The target is a UPF0033 domain-containing protein from Gammaproteobacteria.

Target sequence: MSQDITDATNPAVFIDAKGLKCPMPVIKLQQAIRTQPNGQVVAIECTDLSAEKDIGSWCRVNKHEFIKVESCDFGIICWVKVIKLTAP

Starting nanobody, numbered sequentially along its chain: EVQLVESGGGVVQPGGSLRLSCAASGFTLPIDTMYWYRQAAGIERELIASISYGGTPRYVDSVKGRFTISRDNSENTMYLQMNSLRAEDTGLYYCAAISPIEGLPGTYLMYWGQGTLVTVSS

Predicted complex (target, then binder):
């Protein structure tokens, strides 16, 4: 069940974490997600390649969906879907 | 209303060339980085190139040397010159762009176009 991140009607929140080293990309992601509603797609661009594993682990622990990672010659973009369980 | 509109797709033979354009409108703040993505049938969408506001291009290995990304900040338009096209370049090509969110440094909204189809076949 993947979200189509090319959906033009639902802009993703994009975080610039280029130049930051572990753990700063995860901290920025966590901070940005605090104000995002359930279902929001969030992307974070990183030059520290270890950020993929850190973000993936953080998402697993916090029960957010890690959608994918994209690579190019300068780094990575990690894509996450915010999952916030509503308390009864 | 923010819009990104791709154009320039079409049908070409292997070895041919196409030039894609992405025209941006409706942005109230400057457009930062712009991106080209493509999606072939049955495959997830992939990033292929990006260009910073200052014009610094980046590419994935599969298109490096064959594709050239550029932008005209005065026209809010990005281009992708595609040369030496191959059958595996067939797909729907999407433009994406990020623009700052007021009051949130380092954080942007990412907008997408609807795509323009490129078919490379003999």
């Amino acid at each position: 069940m993947s979200q189509d991140i090319t959906d033009a009607t639902n802009p993703a929140v994009f975080i610039d974490a280029k130049g930051l080293k572990c753990p700063m990309p995860v901290i920025k992601l966590q901070q940005a997600i605090r104000t995002q509603p359930n279902g929001q797609v969030v992307a974070i661009e990183c030059t520290d390649l270890s950020a993929e594993k850190d973000i993936g682990s953080w998402c697993r622990v916090n029960k957010h969906e890690f959608i994918k990672v994209e690579s190019c010659d300068f780094g990575i973009i990690c894509w996450v879907k915010v999952i916030k369980l509503t308390a009864p | 209303e923010v819009q990104l509109v791709e154009s320039g797709g079409g049908v070409v033979q292997p070895g041919g060339s196409l030039r894609l354009s992405c025209a941006a409108s409706g942005f109230t703040l400057p457009i930062d980085t712009m991106y080209w993505y493509r999606q072939a049938a049955g495959i997830e969408r992939e990033l292929i190139a990006s260009i910073s506001y200052g014009g610094t291009p980046r590419y994935v290995d599969s298109v490096k040397g064959r594709f050239t990304i550029s932008r005209d900040n005065s026209e809010n338009t990005m281009y992708l010159q595609m040369n030496s096209l191959r059958a595996e370049d067939t797909g729907l090509y999407y433009c994406a762009a990020i623009s700052p969110i007021e009051g949130l440094p380092g954080t942007y909204l990412m907008y997408w176009g609807q795509g323009t189809l490129v078919t490379v076949s003999s």

All structures and changes in binding described here are computer predictions, not laboratory measurements.

What does G106Y, in the nanobody's CDR3 loop, do?

It is predicted to be harmless but no help, so the starting design remains the running best. Glycine and tyrosine both make a backbone-to-backbone hydrogen bond with the target's D16. That bond needs no particular side chain and the ring adds no contact, which probably explains why so little changes.

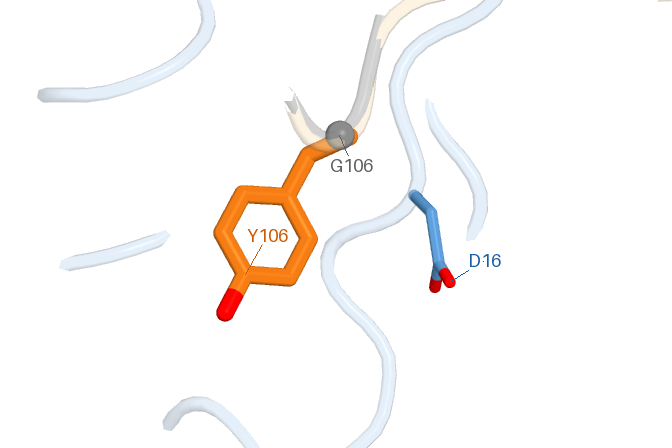
G106Y beside the target's D16, with the old side chain in gray, the new one in orange and the target residue in blue. In every panel, a dashed line is a polar contact in that particular model; the text counts only contacts that most of the models share.

What if G106Y is paired with R58I in CDR2?

Computed binding goes down sharply, and the pair is dropped. The binder's R58 lies against the target's D73 and F74, whereas the variant cannot be placed reliably on the target. Since G106Y alone is tolerated, suspicion falls on R58I. Isoleucine branches close to the backbone and may fit poorly where a flexible arginine lies comfortably.

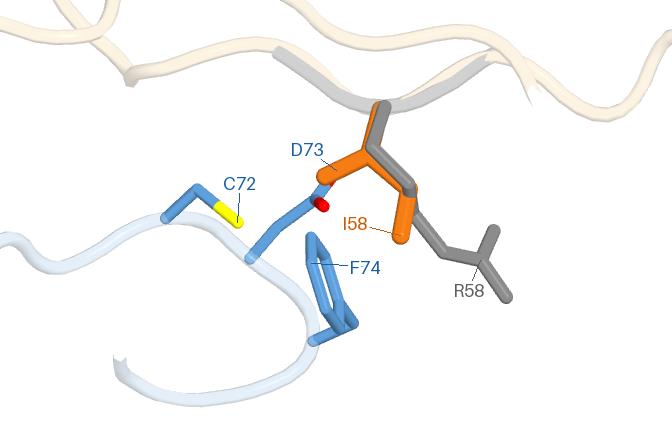
R58I near the target's C72, D73 and F74, with the variant overlaid on the earlier design's pose.

How does Y108K in CDR3 fare?

It is predicted to impair binding severely and is not kept. The binder's Y108 holds the target's F14 in two ways, through a hydrogen bond between their backbones and through packing. With lysine, no convincing complex forms. A slender chain ending in a compact charge is plausibly a poor substitute for a flat ring beside phenylalanine.

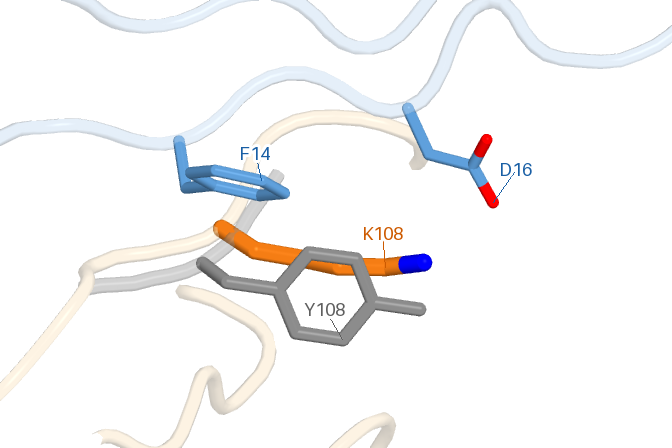
Y108K with the target's F14 and D16.

What comes of Y35R in CDR1 together with Y59N in CDR2?

This variant is far less likely to bind, by the model, and is set aside. In the running best, the binder's Y35 rests on the target's F14, and its Y59 forms a main-chain hydrogen bond with the target's D73. The variant's placement is uncertain. A charge beside the hydrophobic F14 could be costly, but this round cannot separate the two substitutions.

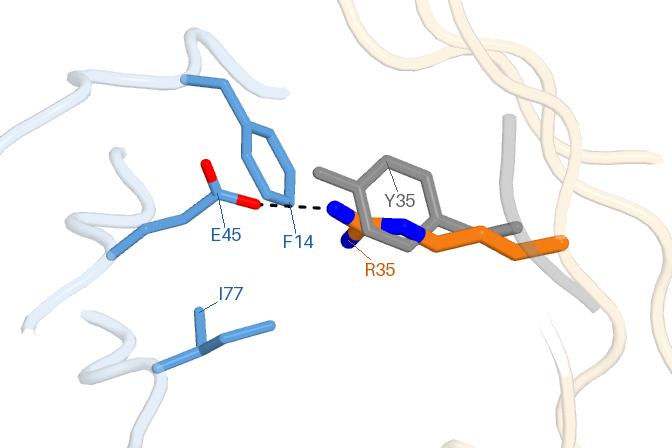
Y35R among the target's F14, E45 and I77.

And R58I combined with Y108L?

The pair is predicted to be very harmful, so the starting design stands. It alters two patches at once, the binder's R58 against the target's D73 and F74, and its Y108 against the target's F14, and leaves no dependable structure to inspect. Because R58I has already appeared in a large loss, this says little about leucine at 108 by itself.

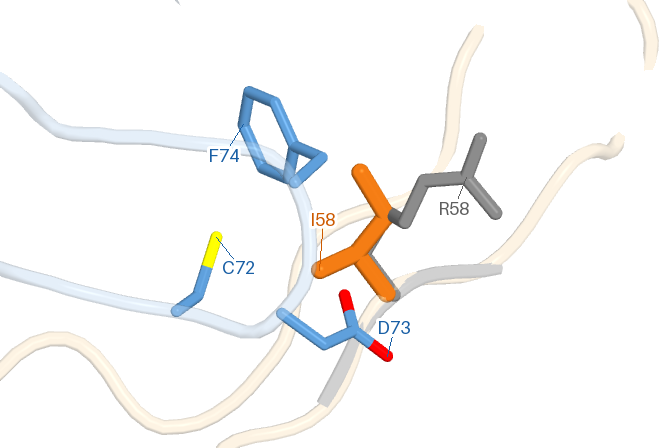
R58I superimposed on the earlier design's pose, alongside the target's C72, D73 and F74.

What happens with R58A and G106N?

Computed binding goes up, and this becomes the running best. The binder's A58 still touches the target's F74 but gives up D73, while N106 keeps the backbone bond to the target's D16. Elsewhere, the binder's Y111 loses contact with the target's P11.

No added contact explains the gain, and neither substitution can take sole credit. Arginine is evidently dispensable at 58, so the earlier trouble with isoleucine may be one of shape.

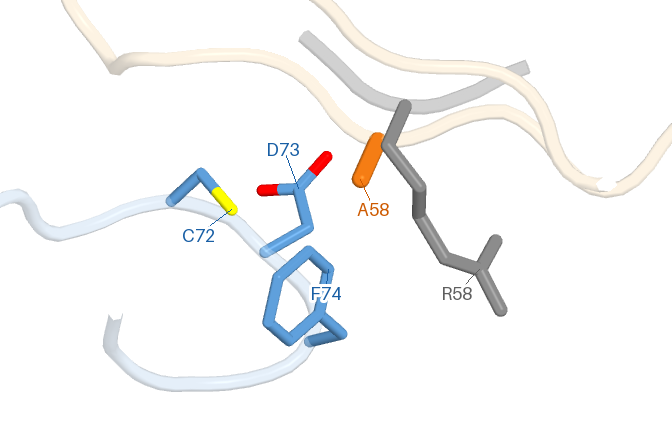
R58A next to the target's C72, D73 and F74.

What is the effect of the neighboring CDR3 substitutions T107L and Y108R?

Together they are predicted to improve binding, and both are carried forward. The binder's T107 only grazes the target's V13 and F14, but L107 settles against V13, a natural hydrophobic match. R108 retains the backbone bond to F14 without tyrosine's packing. The binder's framework residue E44 also gains a salt bridge to the target's K68, while its N106 loses the bond to D16.

A ring at 108 is thus not essential in this setting. The contacts do not show why arginine is accepted here when lysine earlier is not, though both the side chain and its neighbors differ.

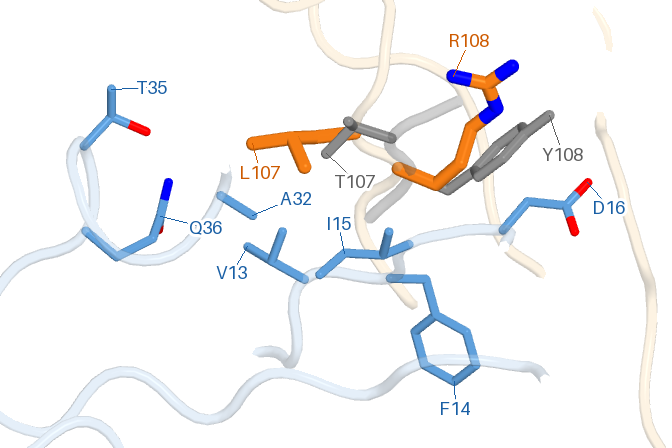
T107L and Y108R with target residues including V13, F14, I15 and D16.

What if A58R and R108Y restore two original residues?

Computed binding goes down a long way, so A58 and R108 stay. The restored R58 again meets the target's D73 and F74, Y108 again lies on the target's F14, and the binder's L109 picks up the target's V13. These contacts do not explain the loss, and they show that a fuller-looking interface need not be predicted to bind better.

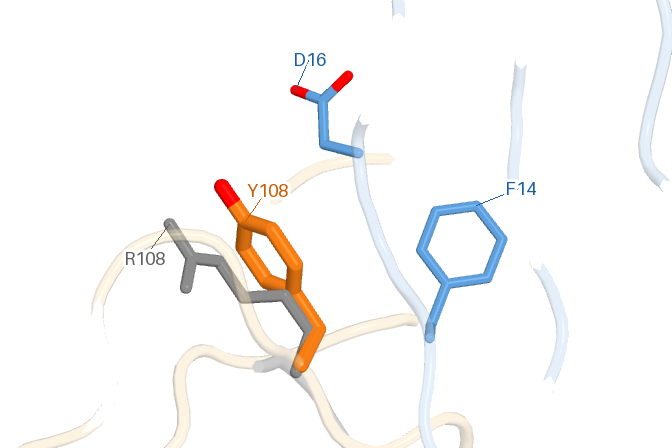
R108Y beside the target's F14 and D16.

How do R108G and L109V in CDR3 play out?

They are predicted to be strongly harmful and are discarded. The nanobody shifts on the target: G108 merely brushes the target's K53 where R108 bonds to F14, and V109 finds no lasting partner where L109 meets the target's P11. The binder's R45, L107 and M110 also come away from the target's T6, V13 and F14, respectively. A flexible glycine next to a shorter side chain may leave this stretch unable to hold its alignment.

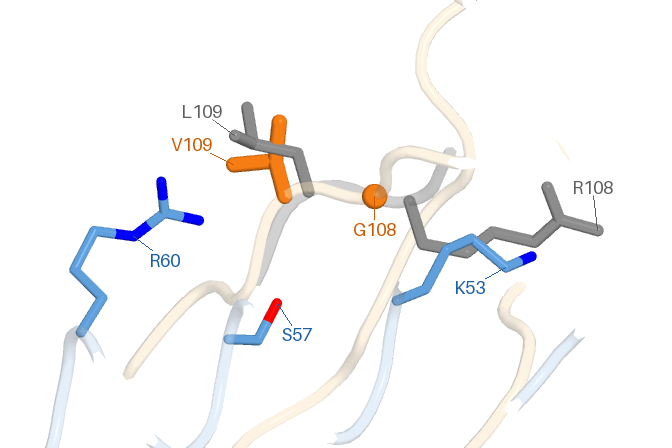
R108G and L109V with the target's K53, S57 and R60, the old binder overlaid on the new pose.

What about two tryptophans in CDR3, L107W and L109W?

By the model, the nanobody becomes much less likely to bind, and the leucines are retained. L107 and L109 sit against the target's V13 and P11, and with tryptophans no trustworthy arrangement emerges. These small hydrophobic partners may not accommodate such large rings, although either substitution could be responsible.

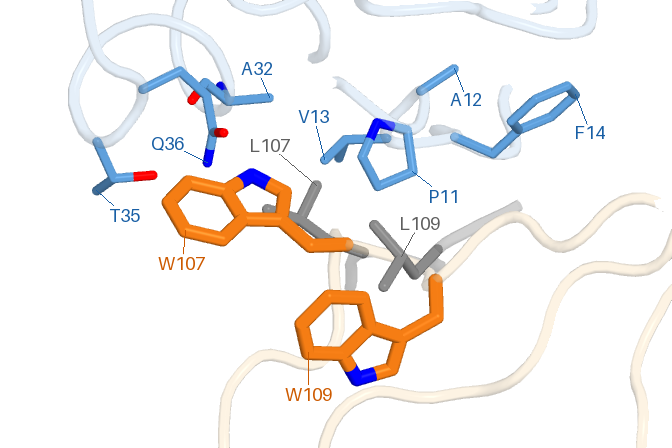
L107W and L109W placed on the earlier design's pose, near target residues including P11, A12, V13 and F14.

Does N106L alone change anything?

Computed binding stays about level, and the running best keeps N106. Asparagine and leucine both just skim the target's F14 and I15, and the binder's M110 loses its contact with the target's W79 at no evident cost. As in the G106Y round, the side chain at 106 seems to matter little.

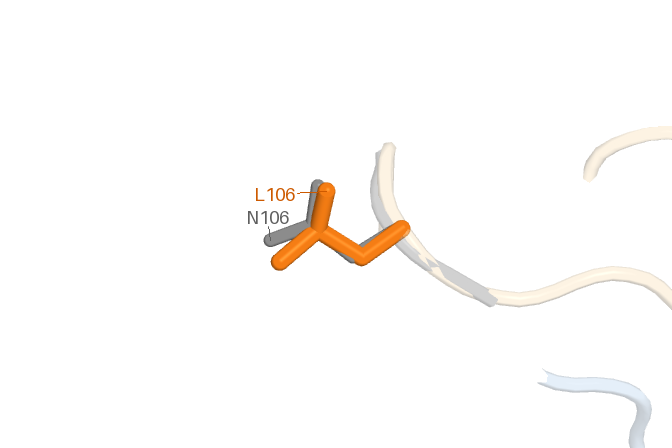
N106L, with no target residue close enough to be drawn.

What follows from N106V together with R108I?

The combination is predicted to impair binding greatly and is rejected. In the running best, N106 hardly reaches the target, while R108 bonds to the backbone of the target's F14. The variant has no well-defined position. The tolerance seen at 106 points toward R108I, but both new residues branch near the backbone, and either might distort the loop.

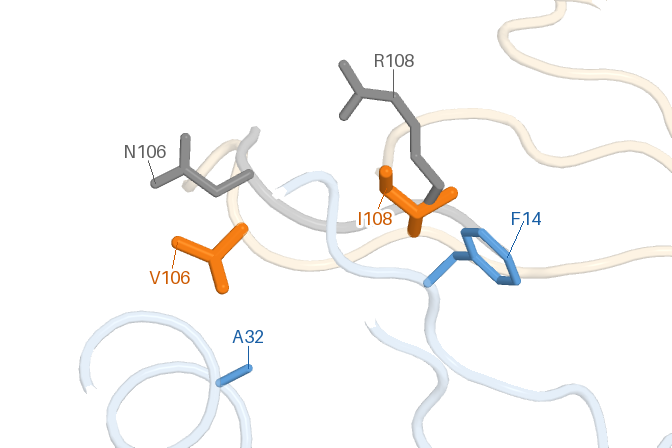
N106V and R108I with the target's F14 and A32.

How does the design respond to Y35V in CDR1 and Y59V in CDR2?

Computed binding goes down steeply, so both tyrosines remain. In the running best, Y35 hydrogen-bonds to the target's E45, and Y59 bonds through its backbone to the target's D73. The variant yields no credible complex. Valine has neither the reach nor the hydroxyl for the E45 bond, a plausible cost, but the effect at 35 is not isolated from that at 59.

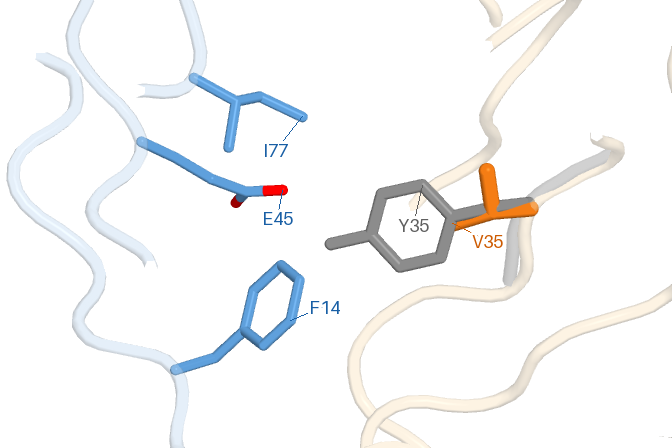
Y35V overlaid on the earlier design's pose, with the target's F14, E45 and I77.

Where do N106G and L107I lead?

They are predicted to be very harmful, and neither is adopted. The binder's N106 lies at the fringe of the target's F14 and I15, and its L107 presses on V13, but the variant's contacts are too uncertain to read. Glycine at 106 is compatible with the starting complex, so isoleucine's different branching may be the problem. Glycine could also loosen the loop in its present form.

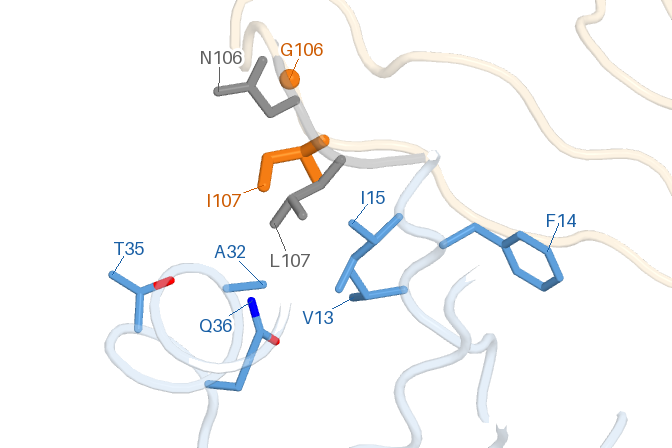
N106G and L107I near target residues including V13, F14 and I15.

What does the charge reversal E102K in CDR3 do?

It is predicted to be helpful and joins the running best. Neither glutamate nor lysine at 102 makes a persistent contact with the target, so direct contacts do not explain the gain. Longer-range attraction to the target's acidic residues, or an effect on the loop's shape, is possible but unproven.

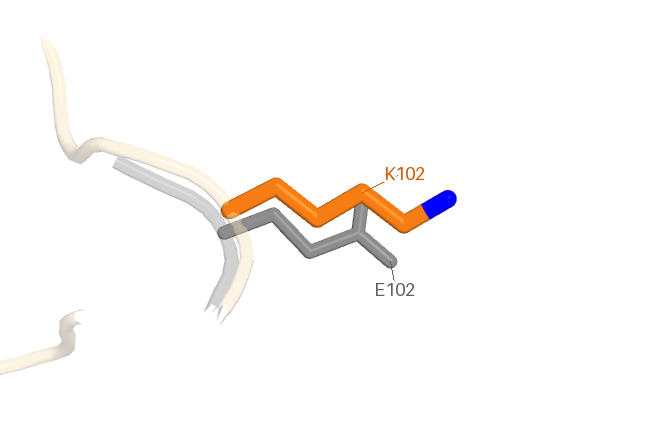
E102K, with no target residue near enough to appear.

How do I98M and L109M, both in CDR3, turn out?

The variant is far less likely to bind, by the model, and the running best is unchanged. The binder's I98 leans on the target's F14 and its L109 on the target's P11, while the methionine version finds no reliable fit. Methionine is also hydrophobic but is longer and more flexible, which suggests that shape matters at one or both sites.

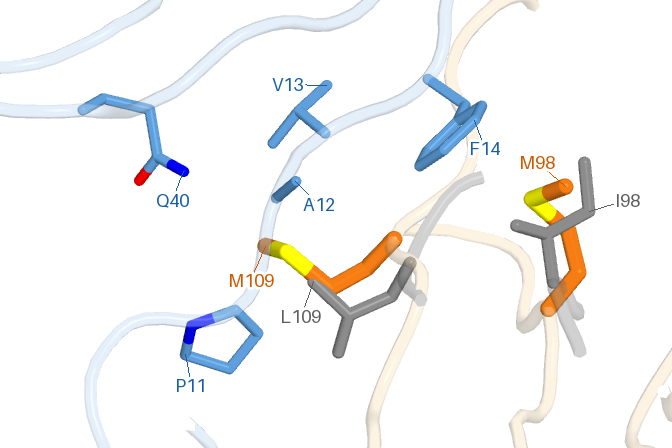
I98M and L109M with target residues including P11, A12, V13 and F14.

Which design is best overall?

It is the one carrying R58A, E102K, G106N, T107L and Y108R. Its computed binding is far better than that of the starting nanobody, and its interface is predicted with confidence.

Final sequence: EVQLVESGGGVVQPGGSLRLSCAASGFTLPIDTMYWYRQAAGIERELIASISYGGTPAYVDSVKGRFTISRDNSENTMYLQMNSLRAEDTGLYYCAAISPIKGLPNLRLMYWGQGTLVTVSS

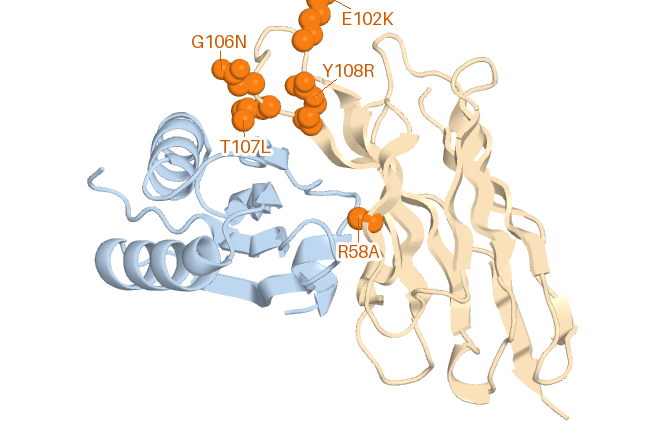
The whole final complex, with the target in pale blue, the binder in pale orange and the side chains that differ from the start as orange spheres.

What does this target want from a binder?

The predictions favor a CDR3 that runs along the target's A12 to F14, with backbone hydrogen bonds from the binder's R108 to F14 and its M110 to A12. Medium-sized hydrophobic side chains surround these bonds: the binder's L107, L109 and I98 cover the target's V13, P11 and F14, respectively, and its M110 meets both F14 and W79. The binder's Y35 adds a ring against F14 and a hydrogen bond to the target's E45.

A second patch uses CDR2 and the framework. Here the favored design sets a small A58 against the target's F74 and engages the target's D73 through the backbone of Y59 and a salt bridge from K64. The binder's Y37 bonds to the target's E70, its L47 and V60 cover C72, its E44 pairs with K68, and its R45 and W112 rest on T6. Of these, only 58 and 59 are varied, so the importance of the rest is inferred from structure. Away from the close contacts, the predictions prefer lysine to glutamate at binder position 102 and accept several side chains at 106.

The predictions disfavor lysine at binder position 108, at least in the starting design. They also disfavor variants with isoleucine at 58, with both Y35 and Y59 replaced, or with reshaped side chains at 98, 107 and 109, and every tested departure from R108 once it is in place. Those warnings come from paired substitutions, so they apply most firmly to the combinations tried.